Target, a DUF3168 domain-containing protein from Bacillota: MINKVYSILKALNIPVKYMLRPELNSKNKIVASYHFFSEGYETYGDGKGKEFGGSLQVDIFSTVDYTSIVDQTMFLLESNGFRLADSRDSFDSLNANTQYYQKTMVFNYIESGVQNGSKN

Starting design, a 66-residue minibinder: MTKLEKLLQEARNIVKEKGKKLGKRKAKRLYEAYKLFKRLFKAGLLSSESQFKTVFKYIDYIINSQ

The site centers on the target helix running from T67 to S79, with A11, N13 and D65 nearby. Along that helix, polar S68 and acidic D71 and E78 surround a hydrophobic patch of M74, F75 and L76. The binder meets it with its second and third helices.

All structures and binding effects here come from computation, not experiment. Each variant is compared with the baseline, the best design up to that point. Replacements are always in the binder.

## Y61R

Y61, in helix 3, rests against target M74. With arginine there, the design is a poorer predicted binder. R61 leaves M74 and forms a salt bridge with target E78, while the binder's K57 loses its own. The new charge may simply displace an existing partner.

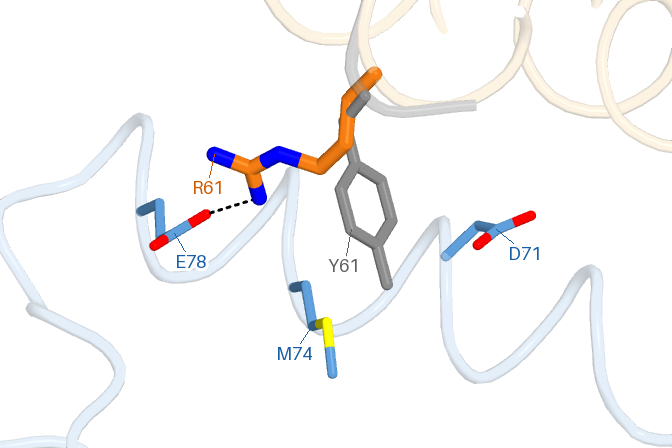
Y61R beside target D71, M74 and E78, with the old side chain gray, the new one orange and target residues blue. Only one of the repeated predictions is pictured each time, with dashes for its possible hydrogen bonds; the text follows the consensus of the predictions, so the two can differ.

## L36F

L36, in helix 2, lies against target Q72, F75 and L76. Phenylalanine makes a better predicted binder, and this variant becomes the baseline. F36 keeps the same partners, the binder's L46 reaches target F75, and its E32 loosens from target S68. The larger ring probably fills the hydrophobic patch more fully.

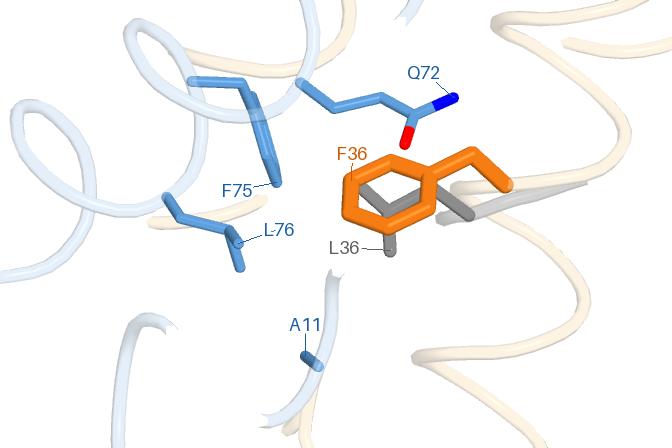
L36F with target A11, Q72, F75 and L76.

## F36H/T54Q

F36 covers target Q72, F75 and L76, and T54 in helix 3 touches target F75 and S79. The pair gives a much poorer predicted binder, with no reliable placement on the target. Both replacements bring more polar groups near F75, which may be unfavorable, but their effects cannot be separated.

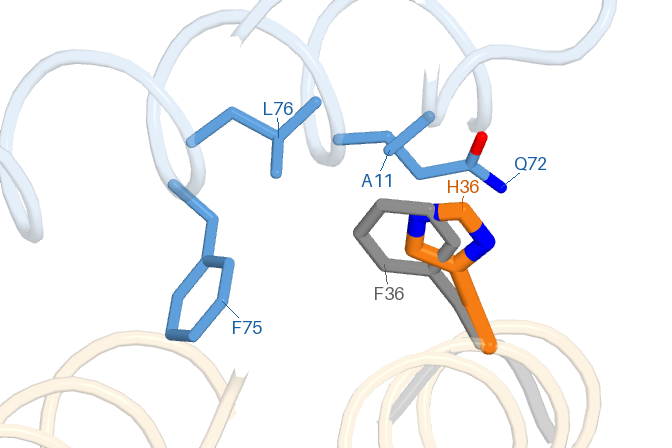
F36H, laid onto the earlier design's pose, with target A11, Q72, F75 and L76.

## R29H/G44V

R29, in helix 2, touches target T67 and forms a salt bridge with target D71. G44 sits in a loop without lasting target contact. This is a far poorer predicted binder, and its docking is uncertain. Shorter, mostly neutral histidine could lose the salt bridge, or valine could strain a loop that needs glycine's flexibility.

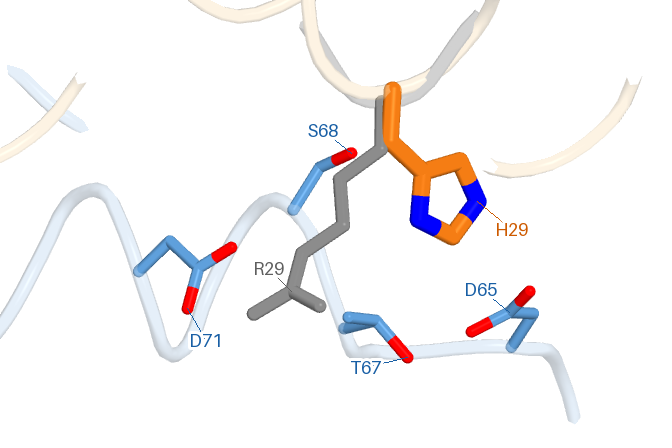
R29H with target D65, T67, S68 and D71.

## E32D/Q51I

E32 in helix 2 only grazes target S68, as Q51 in helix 3 does target F75 and S79. Together the replacements yield a better predicted binder, and both carry forward. D32 hydrogen-bonds to S68 and I51 settles against S79. The binder's R39 gains a hydrogen bond to target N13, while its L40 and T54 lose target L76 and S79, respectively. A shorter acid and a nonpolar side chain may each fit more snugly, though neither is tested alone.

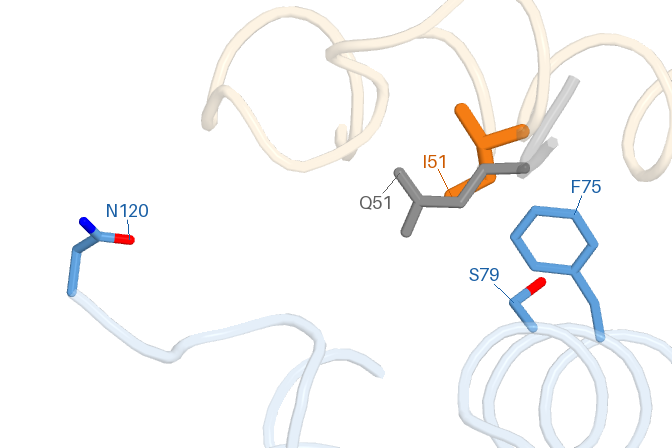
Q51I with target F75, S79 and N120.

## S47D/Y58T

Loop residue S47 has no persistent partner. Y58, in helix 3, lies against target M74 and F75 and hydrogen-bonds to the M74 backbone and to E78. The variant is a better predicted binder and becomes the baseline. T58 retains only F75, and D47 just brushes target K119. The binder's T54 regains target S79, while its R39 leaves target N13. These contacts do not readily explain the gain, though a smaller residue at 58 may let helix 3 sit more comfortably.

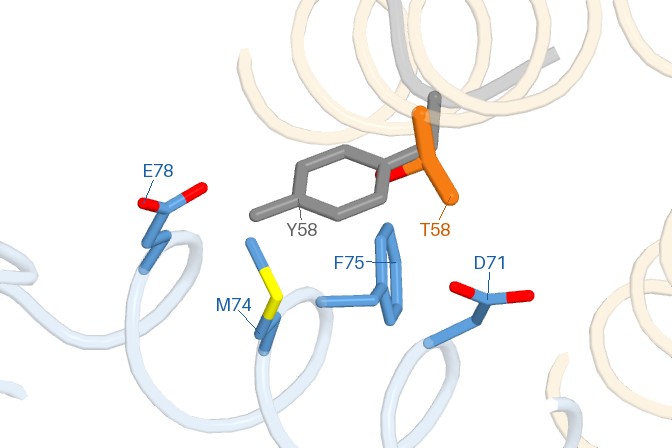
Y58T with target D71, M74, F75 and E78.

## F36L/I62K

F36 sits against target Q72, F75 and L76, and I62 in helix 3 against target D71. The result is a much poorer predicted binder with no dependable binding arrangement. Lysine might seem a natural partner for D71, but losing isoleucine's compact hydrophobic bulk could outweigh any attraction. This variant alone cannot assign the cost to either replacement.

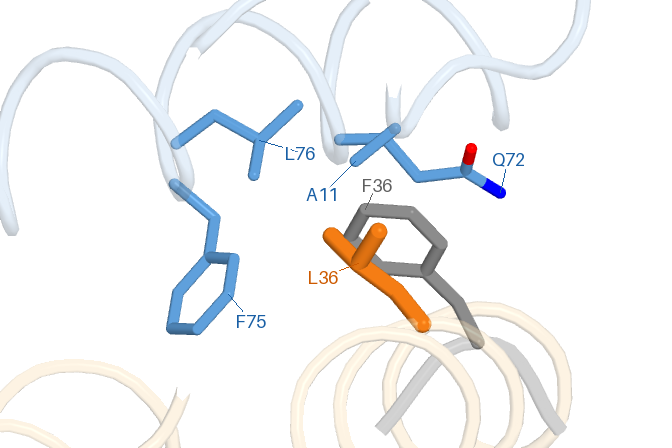
F36L, from F36L/I62K, with target A11, Q72, F75 and L76.

## F36L/L45M

The same replacement of F36 now comes with one at L45, a loop residue that makes no regular target contact. This is about as good a predicted binder as the baseline, which stays. L36 keeps target Q72 and L76 but loses F75, and M45 finds no partner. The binder's I51 loses target F75 and S79, while its T54 gains target E78. Leucine is tolerable in this setting, which suggests that I62K drives the previous loss.

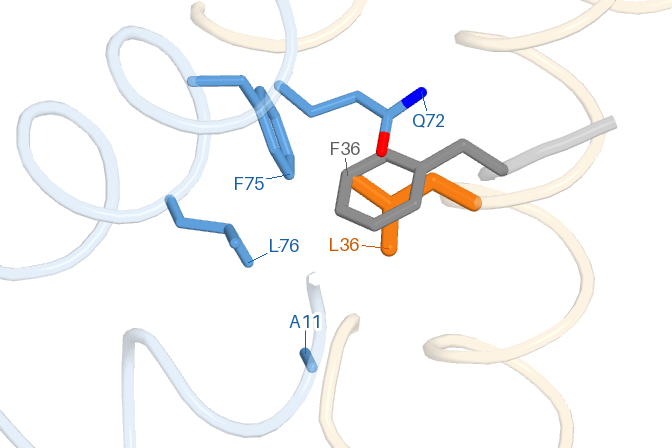
F36L, from F36L/L45M, with target A11, Q72, F75 and L76.

## V55A

V55, in helix 3, touches target F75. Alanine leaves the design an equally good predicted binder, or nearly so, and is not kept. A55 hardly reaches F75, but neighboring side chains probably cover the ring well enough.

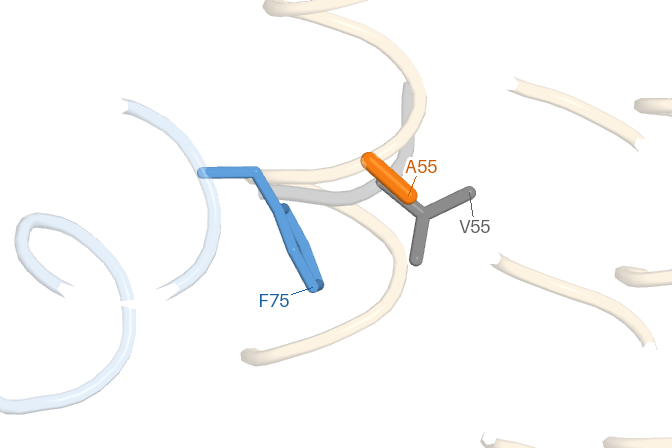
V55A with target F75.

## F36W

Tryptophan replaces the F36 ring that meets target Q72, F75 and L76. It makes a far poorer predicted binder. W36 keeps those partners, and binder R29, T54 and T58 even add contacts. However, binder D32 loses target S68, and binder R39 loses its hydrogen bond to the target A11 backbone. The bulkier ring may push helix 2 out of position.

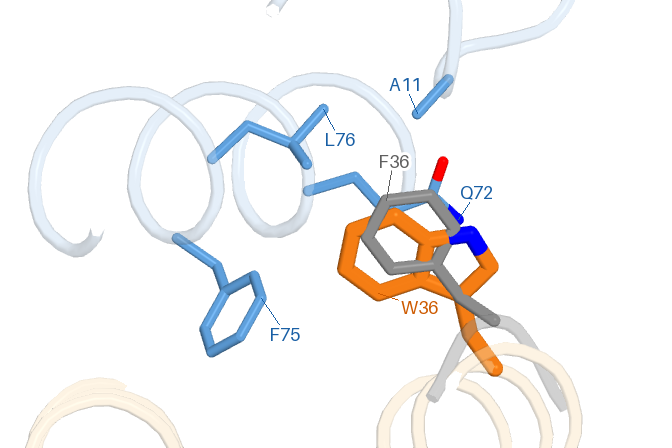
F36W with target A11, Q72, F75 and L76.

## L40W/D47E

L40, in helix 2, contacts target F75, while D47 lightly touches target K119. A much poorer predicted binder results, and it cannot be placed with confidence. Crowding by tryptophan seems a likelier cause than a slightly longer loop acid, but neither replacement is isolated.

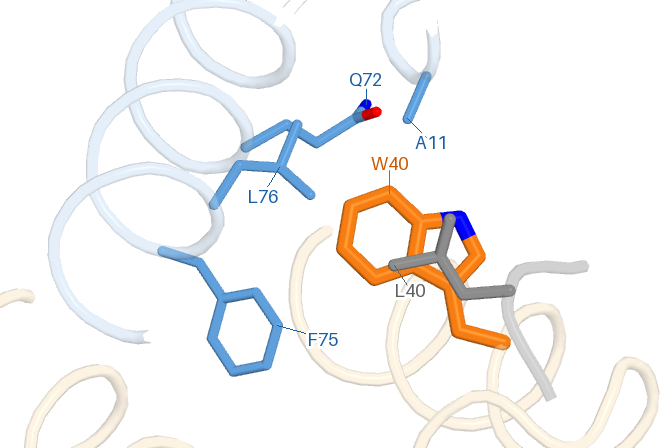
L40W with target A11, Q72, F75 and L76.

## K28N/L46R

K28 in helix 2 skims target S68, and loop residue L46 leans on target F75. The combination is a far poorer predicted binder. N28 still skims S68, but R46 leaves F75, as does the binder's I51. Putting a charge into the hydrophobic cover of F75 is the more plausible cause, although N28 may contribute.

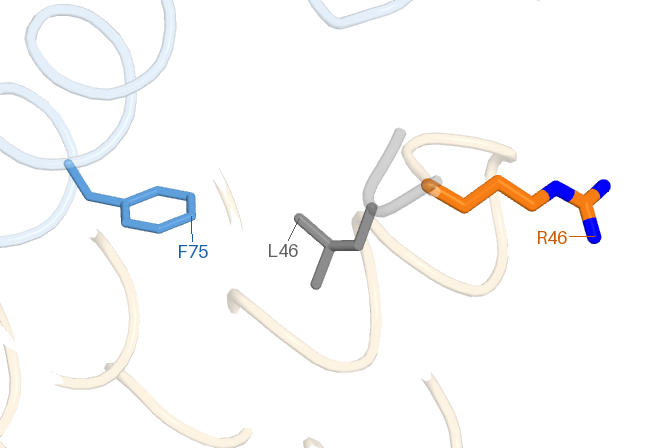
L46R with target F75.

## Y61L

Y61 still rests against target M74. The leucine variant is a comparable predicted binder, so tyrosine stays. L61 makes no lasting target contact, which suggests that touching M74 from here adds little.

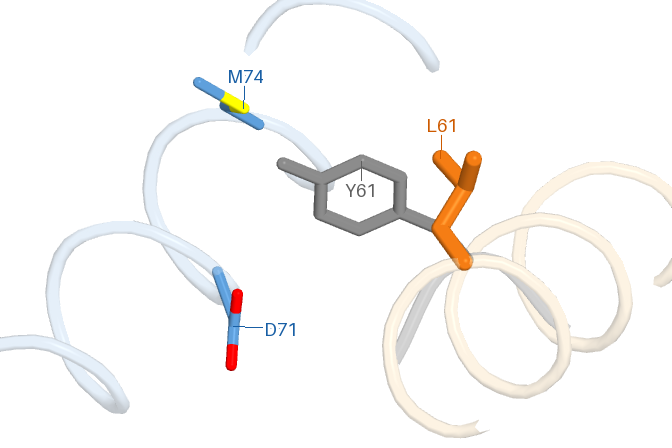
Y61L with target D71 and M74.

## K28A/L40I

K28 is marginally in touch with target S68, and L40 lies against target F75. The design is neither a better nor a poorer predicted binder, and the baseline stands. A28 loses its contact, I40 keeps F75, and binder R29 adds close contact with target D71. Isoleucine probably works because it matches leucine in size and hydrophobicity.

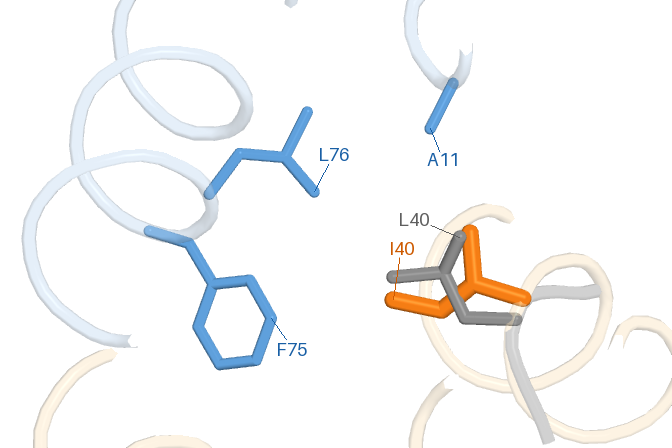
L40I with target A11, F75 and L76.

## F36S

Serine takes the place of F36 against target Q72, F75 and L76. This single replacement gives a much poorer predicted binder, with no trustworthy pose. A small polar side chain probably leaves the hydrophobic patch unfilled, whereas leucine and phenylalanine cover it.

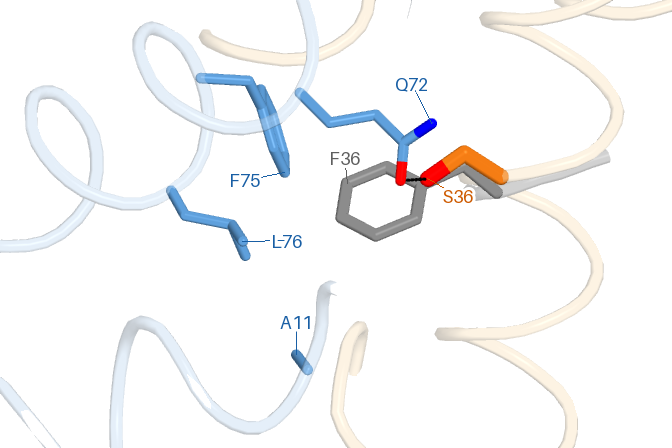
F36S with target A11, Q72, F75 and L76.

## R39K/Y61R

R39, in helix 2, hydrogen-bonds to the target A11 backbone, and Y61 touches target M74. As a predicted binder, the variant is level with the baseline and is not kept. K39 only brushes target N13, while R61 keeps M74 and forms a salt bridge with target E78. Binder F36 trades target F75 for A11. Gains and losses may cancel, and the cost of Y61R seems to depend on its surroundings.

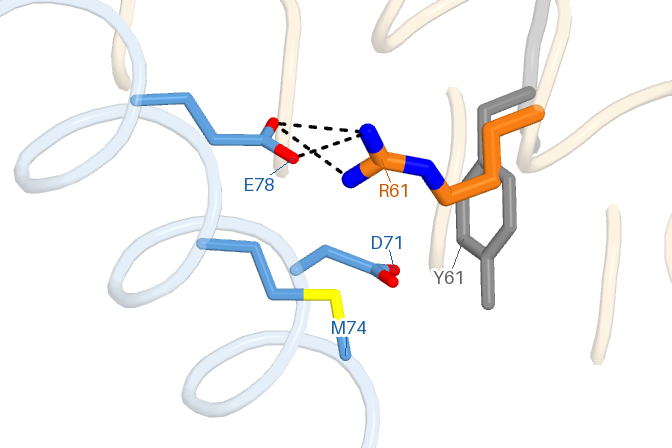
Y61R, from R39K/Y61R, with target D71, M74 and E78.

## D32T

D32 touches target S68 and hydrogen-bonds to it. Threonine makes a similarly good predicted binder, and aspartate stays. T32 keeps the contact without the hydrogen bond, so a short side chain may matter more than the bond itself.

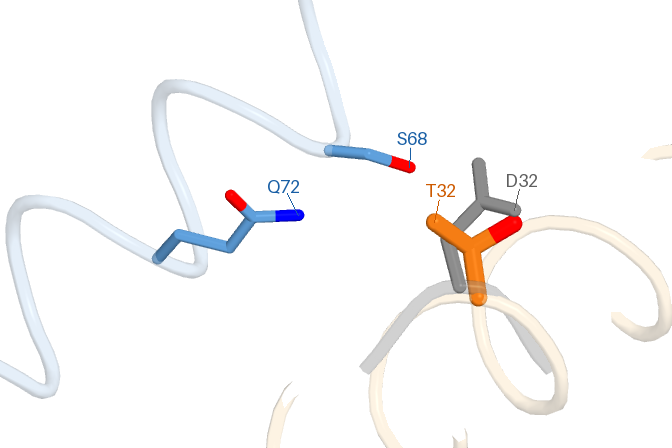
D32T with target S68 and Q72.

## R25K

R25, in helix 2, forms a salt bridge with target D65. With lysine, the design is much the same as a predicted binder, and the baseline holds. K25 has no stable partner, suggesting that this peripheral salt bridge contributes little.

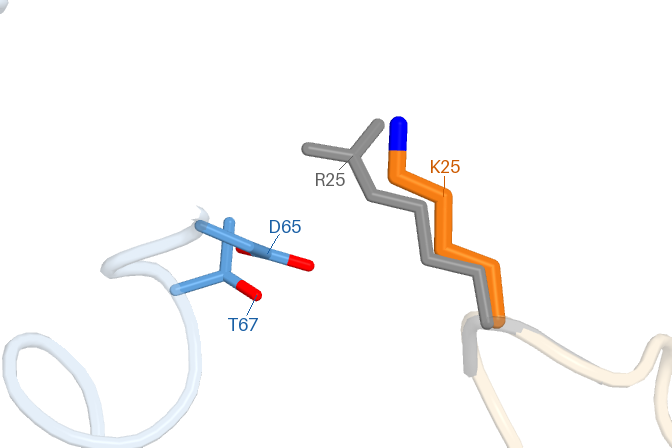
R25K with target D65 and T67.

## F37H

F37, in helix 2, lies against target F75. The histidine variant is a far poorer predicted binder. H37 still touches F75, but the binder's I51 no longer does. A more polar ring probably weakens the hydrophobic cluster even while keeping its own contact.

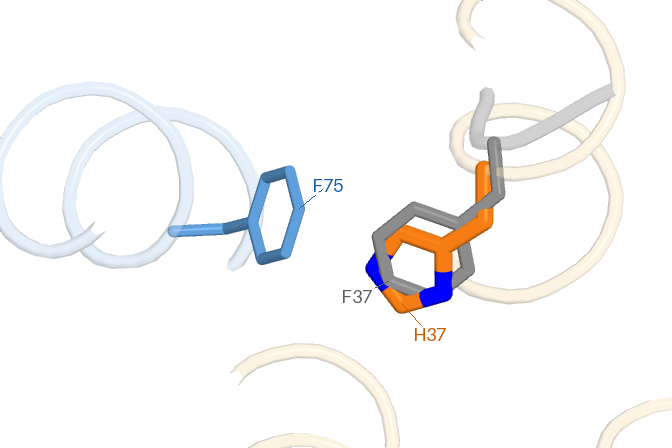
F37H with target F75.

## The final design and what the target favors

The best design carries E32D/L36F/S47D/Q51I/Y58T. It is a far better predicted binder than the start, and its interface is modelled with confidence.

Final sequence: MTKLEKLLQEARNIVKEKGKKLGKRKAKRLYDAYKFFKRLFKAGLLDSESIFKTVFKTIDYIINSQ

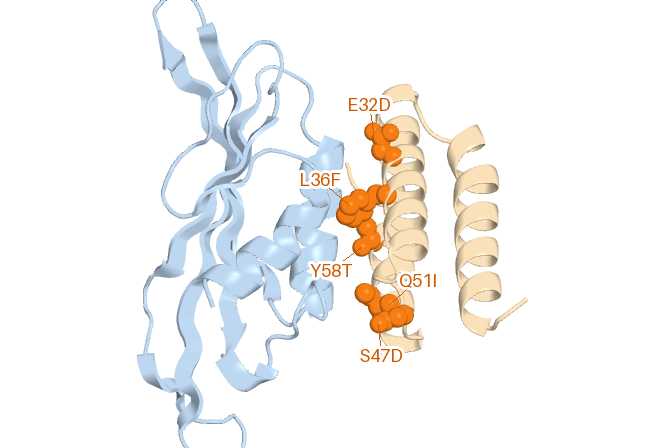
The final complex, with the target pale blue, the binder pale orange and side chains that differ from the start as orange spheres.

Above all, the predictions favor a well-fitted, largely hydrophobic cover for target F75, supplied by binder F36, F37, L40, L46, I51, T54, V55 and T58. Position 36 suits phenylalanine, and leucine can serve, but serine appears too small and polar, and tryptophan too large. Position 37 favors phenylalanine over histidine. Evidence from paired replacements supports leucine or isoleucine at 40, nonpolar residues at 46 and 51, and threonine at 58.

Around that core, the predictions favor a short side chain at binder position 32, facing target S68. Binder R29 and I62 beside target D71 are prudent to keep, although each is replaced only alongside another residue. Binder positions 25, 28, 39, 55 and 61 allow some variation. The main things to avoid are extra polarity, charge or excess bulk around target F75, which go with the loss of far more predicted binding than giving up a salt bridge or hydrogen bond at the rim.